# Substitutions in an antibody Fv directed at a phage tail assembly chaperone

The surface covered by this antibody Fv spanned several helices, the adjoining strands and the N-terminal loop of its target, the phage XkdN-like tail assembly chaperone protein (TAC) from Bacteroidota. It mixed charged and polar side chains with exposed backbone and patches of aliphatic residues. All structures described here were modeled, and all effects on binding were estimated from them without experimental testing.

Target sequence: MNTQISQDQINLWKSKYKDIFKITVEDKVAYLKKPDRKILAAATAASTNNPMKFNEVILLNCWLGGDEEIKTEDSYFLGVSAKINELIEVKQAELEKL

Starting Fv: VH: QVQLQESGPGLVKPSETLSLTCTVSGFSVSDRSVHWVRQAPGKGLEWLGVIFDSGKTNYNTPFTSRLTISVDTSKNQFSLKLSSVTAADTAVYYCARLEPNDDDHWGQGTLVTVSS VL: EIVLTQSPDFQSVTPKEKVTITCRASQSVYLPLHWYQQKPDQSPKLLIKHIDMLESGIPSRFSGSGSGTDFTLTINSLEAEDAATYYCQQGWSYPYTFGQGTKLEIK

Structure prediction before any mutation:
Amino acid sequence: MNTQISQDQINLWKSKYKDIFKITVEDKVAYLKKPDRKILAAATAASTNNPMKFNEVILLNCWLGGDEEIKTEDSYFLGVSAKINELIEVKQAELEKL
Amino acid sequence: QVQLQESGPGLVKPSETLSLTCTVSGFSVSDRSVHWVRQAPGKGLEWLGVIFDSGKTNYNTPFTSRLTISVDTSKNQFSLKLSSVTAADTAVYYCARLEPNDDDHWGQGTLVTVSS
Amino acid sequence: EIVLTQSPDFQSVTPKEKVTITCRASQSVYLPLHWYQQKPDQSPKLLIKHIDMLESGIPSRFSGSGSGTDFTLTINSLEAEDAATYYCQQGWSYPYTFGQGTKLEIK
Repeated sequence: MNTQISQDQINLWKSKYKDIFKITVEDKVAYLKKPDRKILAAATAASTNNPMKFNEVILLNCWLGGDEEIKTEDSYFLGVSAKINELIEVKQAELEKL
Repeated sequence: QVQLQESGPGLVKPSETLSLTCTVSGFSVSDRSVHWVRQAPGKGLEWLGVIFDSGKTNYNTPFTSRLTISVDTSKNQFSLKLSSVTAADTAVYYCARLEPNDDDHWGQGTLVTVSS
Repeated sequence: EIVLTQSPDFQSVTPKEKVTITCRASQSVYLPLHWYQQKPDQSPKLLIKHIDMLESGIPSRFSGSGSGTDFTLTINSLEAEDAATYYCQQGWSYPYTFGQGTKLEIK
């Protein structure tokens, strides 16, 4: 049974969260918000003993809606995990010694 | 508007099955997870379990042998059954849509009293 | 199972005072960790989501903090309408669990 997310719901999320992402794994979809530093810090802390927990924290805490199998079934979770780093925006910085 | 409303008999005899319905509007039961939470009079909140959009469930450990949470997509309803009840199962029962990044939606709660 | 233990169980409080409620988890909770308010004969009301994110319509005198196993709800200047029972709730690991509750009453 696949979850149906209306365009109205997507528009509500976009108005609340600025950047919304859709990840598709075969016939399953996940809608996620962009992780902030609090979520990234939690993911880093959780990953100390198991690197896969980084992606688990991101998926759980950025989750807006979609097919729960992506969170609960290993093959879908691993598929989504391949895209999790693309949610993280990094601006380039320059260092200059004075 | 998302709404959830619990309904069912307010009185259940010991050893019988408690049966509740959660009628929802503003969303399809096939699109969201729904949680059941209860509260004995004067006591704290106790999470009972969840049914996911896939139809899979996860139950709190003390209830795994007695609890069934299910969905009826044709009626847009969730249901809860708790077998072999005792006075300890007297509580207000809530159904709720709890999402990590969405508003909470709770039913008003329905009191179920287990008494002979 | 992650057990959440709140402190205190009960507190009688003078208006305008600062109130601190603690929630200690038996294992690390990385997120989510939420705080609920419940008044008599009402459904629980979400106050704070994800440790420190104040919900829409909740007064700014409420704040949350913490990480790992130790979490705190703070009411910086108690109002009479804040008399209620407060629960922490974790959604990091199934089964979801609530703290046992902290009842606040006004002196």

Residues are numbered sequentially along each chain, not by an antibody convention. Binder residues are marked heavy or light, and all others belong to the target. Each mutant was compared with the parent sequence, meaning the highest-ranked design up to that point, beginning with the starting Fv.

1. The substitution heavy F52Y added a hydroxyl to a CDR-H2 ring that lay against target E68. The mutant was a better predicted binder and became the parent sequence. The tyrosine kept the contact with E68 and also reached T72. Nearby, heavy D53 and heavy K56 gained hydrogen bonds to the target backbone and heavy S54 met E69, although heavy R32 lost its bond to Q9 and light W92 its contact with L60. A ring with a polar tip probably suited this acidic, polar patch and helped the whole loop settle against it.

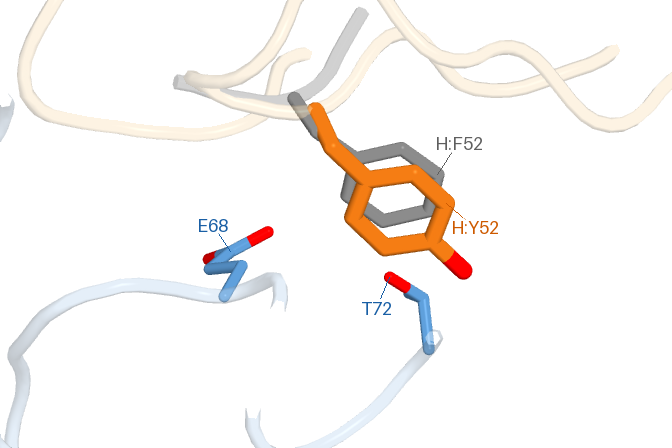
Heavy F52Y is shown with the old side chain in gray, the new one in orange, and target E68 and T72 in blue. These views use one predicted model apiece and draw its polar contacts as dashes; the text counts only contacts that most of the models share.

2. Heavy N101L placed a hydrophobic side chain of similar size in CDR-H3. The asparagine had rested against target K33 and hydrogen-bonded to it and to the backbone of N61 and W63, while its own backbone bonded to Y17. The substitution was computed to be strongly unfavorable and was dropped. The mutant could not be placed reliably on the target, so no new contacts could be assigned. A leucine side chain can neither donate nor accept hydrogen bonds, and it presumably left the polar groups of this site unsatisfied.

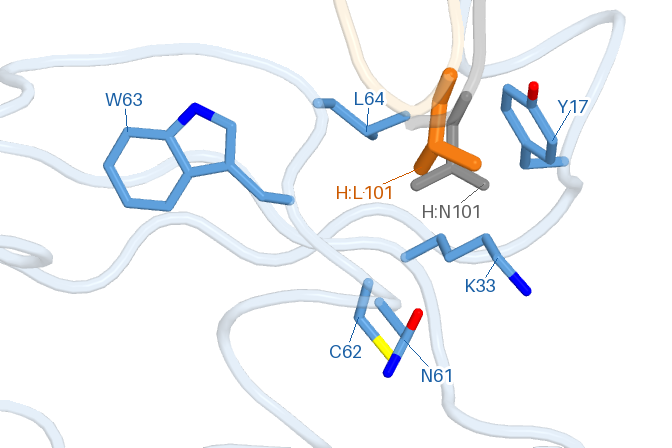
Heavy N101L is shown among target Y17, K33, N61, W63 and L64.

3. Heavy N101P replaced the same asparagine, with its bonds to Y17, K33, N61 and W63, by a residue that restricts loop conformation. This mutant was a far poorer predicted binder, and the asparagine was retained. Again the modeling gave no dependable complex. Proline lacks a backbone NH and may have distorted CDR-H3, but the simplest explanation covering both leucine and proline was loss of the side-chain amide.

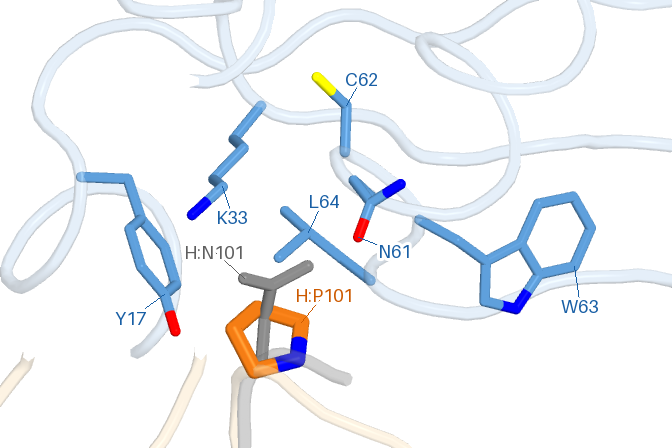
Heavy N101P is shown with target Y17, K33 and the segment from N61 to L64.

4. Heavy D31T altered a CDR-H1 aspartate that touched T3 and hydrogen-bonded to the backbone of Q4 in the target's N-terminal loop. The substitution was computed to be unfavorable and was not kept. Threonine still touched T3, but the bond to Q4 was gone. Its hydroxyl probably could not reproduce the reach and geometry of the carboxylate.

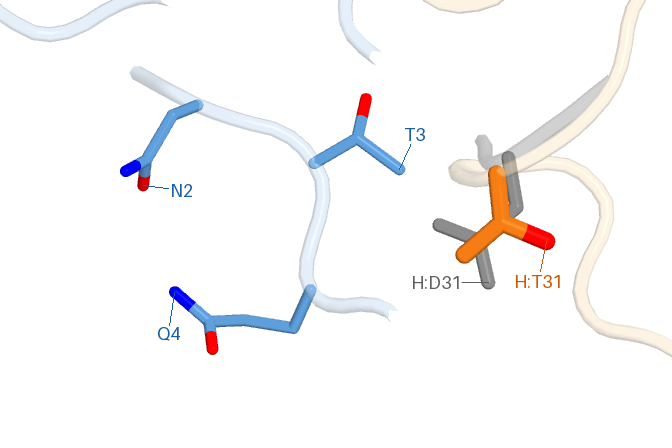
Heavy D31T is shown beside target N2, T3 and Q4.

5. Light Y30V put a small, branched side chain in place of a CDR-L1 tyrosine that lay over target A45 and A46. The result was a much poorer predicted binder, so the tyrosine stayed. No trustworthy binding orientation emerged, leaving the cause uncertain. Lost coverage of the alanines may have contributed, or the β-branched valine may have favored an unsuitable loop conformation.

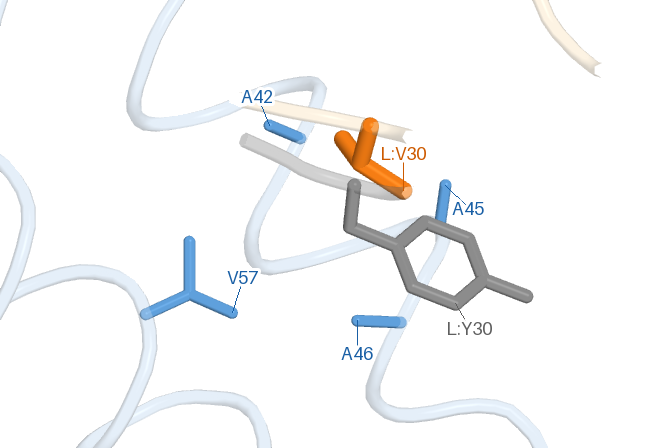
Light Y30V is shown with target A42, A45, A46 and V57.

6. Light M53E introduced a negative charge into CDR-L2, where methionine had leaned against K38 on a target helix. The substitution was computed to be strongly favorable and joined heavy F52Y in the parent sequence. The glutamate formed a salt bridge with K38, and light L31 gained both a contact with that lysine and a backbone hydrogen bond to N61. The new carboxylate also lay near target D36, but attraction to the lysine apparently outweighed that repulsion.

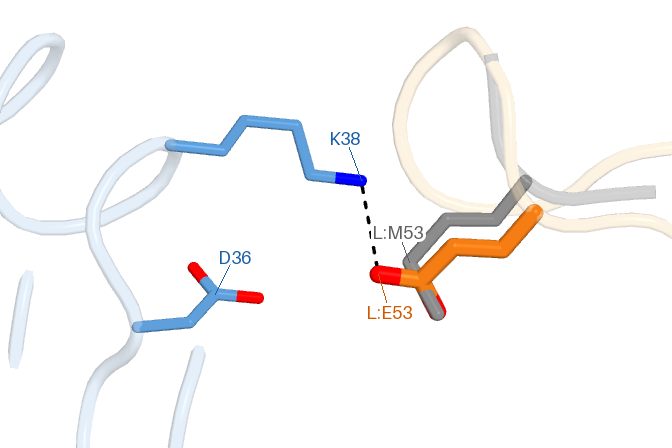
Light M53E is shown next to target D36 and K38.

7. Light E53Q exchanged that glutamate, paired with K38 and close to D36, for its neutral amide. The mutant was a far poorer predicted binder, and glutamate remained. Glutamine only grazed K38. The bond from light L31 to N61 disappeared, as did the contacts of light P32 with L60 and heavy P100 with W63. Because glutamine and glutamate have nearly the same shape, the comparison pointed to charge as the useful property here.

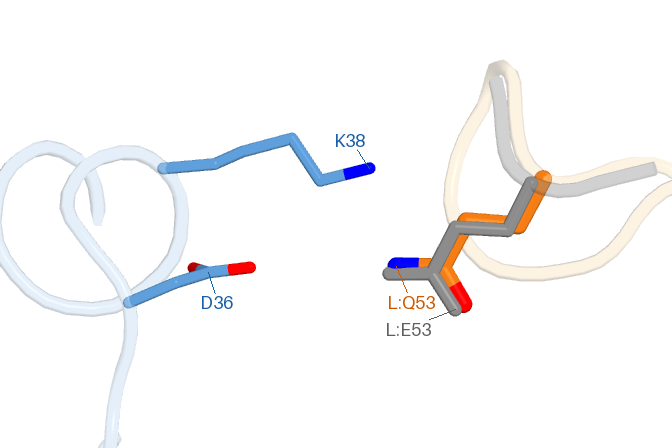
Light E53Q is shown with target D36 and K38.

8. Light P32Q replaced a CDR-L1 proline that sat against target L60 with a longer, flexible, polar residue. This gave a better predicted binder, which became the parent sequence. The glutamine hydrogen-bonded to N61, and the Fv shifted on the target. Heavy D31 left T3 to bond with S6 and touch Q9, heavy D53 moved away from the like charge of D67, and heavy Y52 lost its contact with T72. The benefit may have come from the new bond, the repositioning, or both.

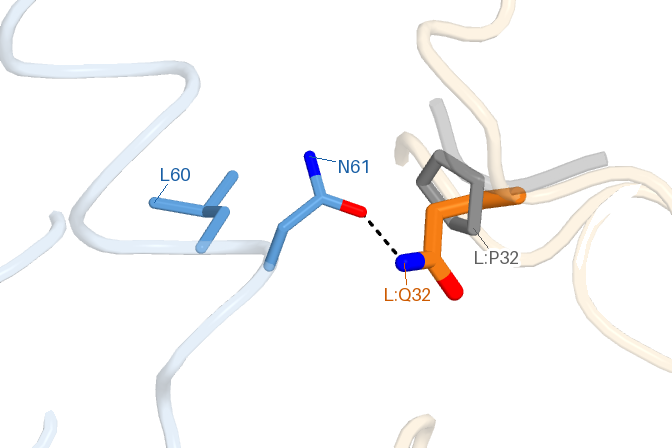
Light P32Q is shown beside target L60 and N61.

9. Light Q32H put an imidazole ring in place of the amide that bonded to target N61. The substitution was computed to be highly unfavorable, and glutamine was kept. Histidine also hydrogen-bonded to N61 and even pressed against it, so the contacts did not explain the loss. A bulkier, more rigid side chain may have made the bond with less suitable geometry.

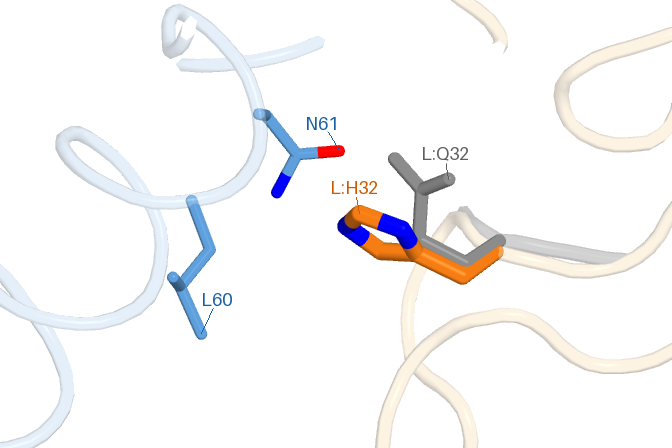
Light Q32H is shown with target L60 and N61.

10. Heavy Y52N exchanged the CDR-H2 ring lying against target E68 for a small amide. The mutant was a much poorer predicted binder and was set aside. Asparagine still touched E68, but the surrounding contacts were rearranged. Heavy R32 traded its bond to the L64 backbone for one to Q9, heavy D53 lay against T3 instead of I5, heavy D31 lost Q9, and heavy K56 came against E69. The aromatic ring probably supplied bulk that held the heavy-chain loops in position.

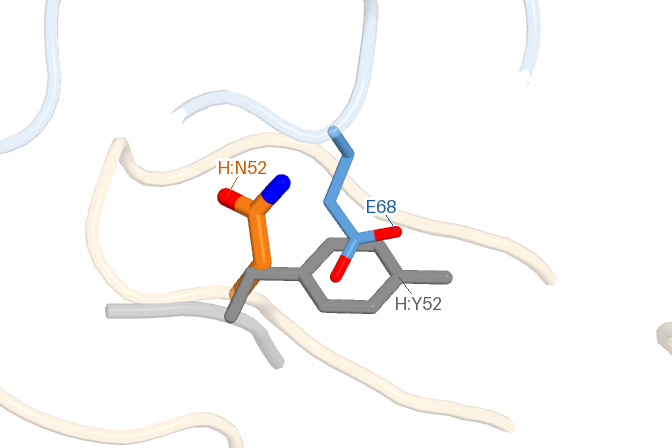
Heavy Y52N is shown against target E68.

11. Light Y30P removed the CDR-L1 tyrosine, which in the current parent sequence touched A46, K53 and V57 and bonded through its backbone to N61. The substitution was computed to be roughly neutral and was not adopted. Proline kept the contact with V57 and the backbone bond to N61. The ring therefore seemed dispensable in this setting, perhaps because proline preserved the shape of the loop. Valine had been tried in an earlier parent sequence, so the contrast between the two could reflect the background as well as the residue.

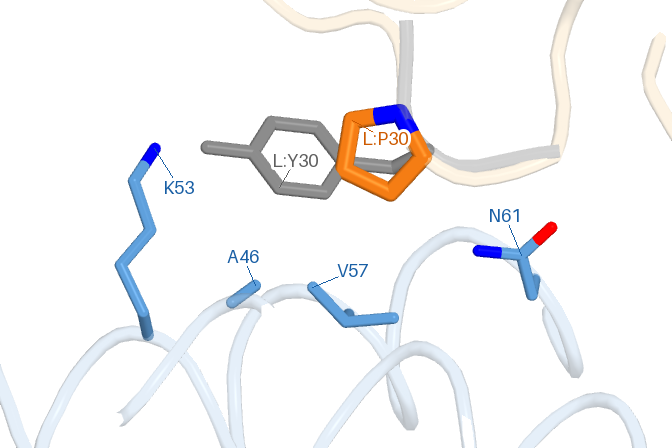
Light Y30P is shown with target A46, K53, V57 and N61.

12. Heavy D31S shortened and neutralized the CDR-H1 aspartate, which now bonded to both the side chain and backbone of target S6 and touched Q9. A poorer predicted binder resulted, and the aspartate stayed. Serine made only glancing contact with Q4 and I5. Heavy R32 left W13 and the L64 backbone and bonded to Q9, while heavy D53 moved from I5 to lie against T3. As with threonine, a hydroxyl seemed unable to hold the N-terminal loop as the carboxylate had.

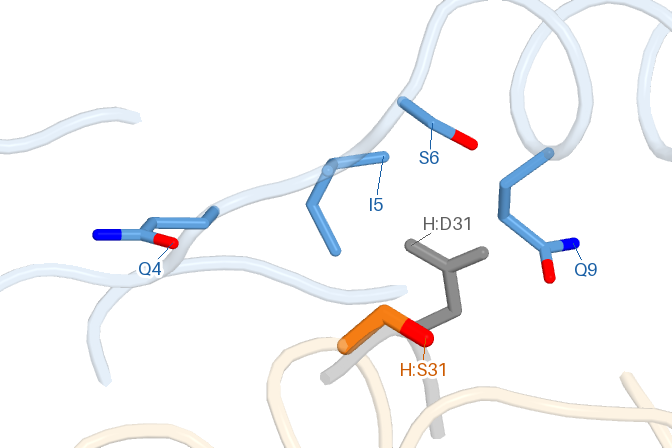
Heavy D31S is shown beside target Q4, I5, S6 and Q9.

13. Heavy D102Q lengthened and neutralized a CDR-H3 residue that had only brushed target K16. Predicted binding was essentially unchanged, and the parent sequence was retained. The glutamine lay against W13 and L64 and hydrogen-bonded to W13 and the L64 backbone, while heavy N101 gained contacts with L60 and N61. However, heavy R32 lost its hold on Q9, W13 and L64. The glutamine appeared largely to take over partners that the arginine had already engaged, with little net benefit.

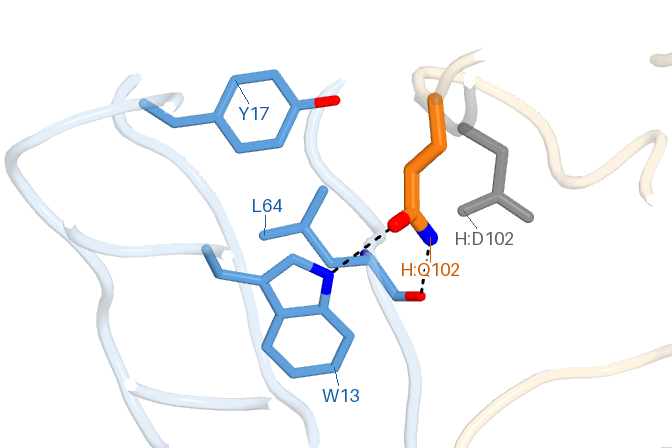
Heavy D102Q is shown with target W13, Y17 and L64.

14. Heavy S30L placed a larger, hydrophobic side chain at a CDR-H1 position in marginal contact with target Q4 and I5. The mutant was neither a better nor a poorer predicted binder, and serine was kept. Leucine made the same faint contacts. The position probably lay too near the rim of the interface for the extra hydrocarbon to be buried.

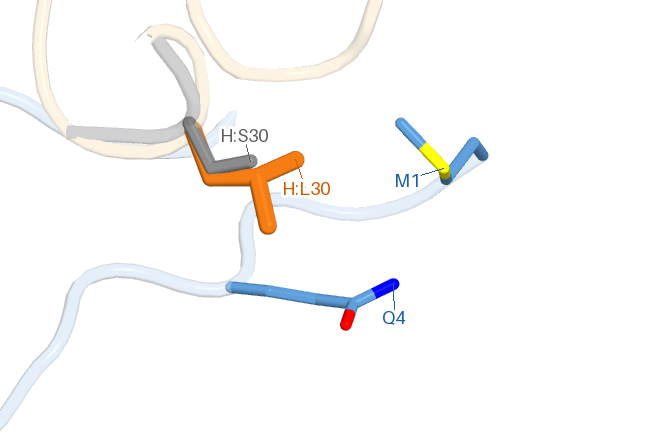
Heavy S30L is shown near target M1 and Q4.

15. Heavy D31I substituted a branched hydrocarbon for the aspartate that bonded to S6 and touched Q9. The substitution was computed to be unfavorable and was not carried forward. Isoleucine found no consistent partner on the target, and the Fv shifted. Heavy D53 lost both T3 and I5, and heavy R32 moved from Q9 to I5. Together with the threonine and serine mutants, this suggested that the carboxylate's hydrogen bonds helped secure the N-terminal loop.

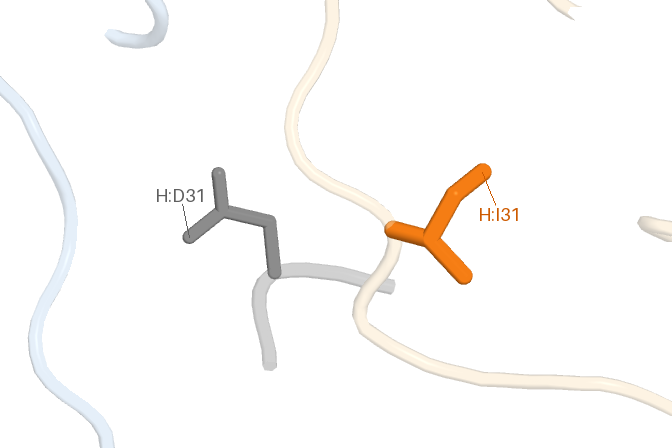
Heavy D31I is shown with the old binder overlaid on the new pose and no target residue near enough to be drawn.

The best design of the series was heavy F52Y + light P32Q + light M53E. It was a far better predicted binder than the starting Fv, and its interface was modeled with confidence.

Final Fv: VH: QVQLQESGPGLVKPSETLSLTCTVSGFSVSDRSVHWVRQAPGKGLEWLGVIYDSGKTNYNTPFTSRLTISVDTSKNQFSLKLSSVTAADTAVYYCARLEPNDDDHWGQGTLVTVSS VL: EIVLTQSPDFQSVTPKEKVTITCRASQSVYLQLHWYQQKPDQSPKLLIKHIDELESGIPSRFSGSGSGTDFTLTINSLEAEDAATYYCQQGWSYPYTFGQGTKLEIK

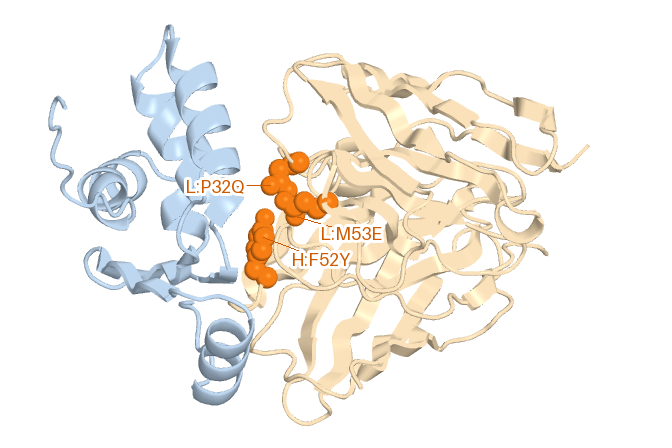
The whole final complex is shown with the target in pale blue, the binder in pale orange, and the side chains of heavy F52Y + light P32Q + light M53E as orange spheres.

On the light chain, the predictions favored negative charge facing target K38, supplied by light E53 alongside light D52, and a glutamine at light 32 to bond with N61. Light L31 and light W92 covered the neighboring aliphatic surfaces of the helices, although neither was varied. Light 30 accommodated tyrosine or proline, each touching V57 and keeping a backbone bond to N61.

On the heavy chain, they favored asparagine at heavy 101 to bond with K33 and the exposed target backbone, aspartate at heavy 31 to hold the N-terminal loop, and an aromatic ring at heavy 52, preferably tyrosine, against E68. Added bulk at heavy 30 brought no predicted gain, nor did contacts from heavy 102 that came at the expense of heavy R32.

The choices to avoid, according to the predictions, were leucine or proline at heavy 101, uncharged replacements at heavy 31 or light 53, a small amide at heavy 52, histidine or proline at light 32, and valine at light 30. Overall, the modeled surface favored polar side chains closely matched to their partners in charge, length and shape.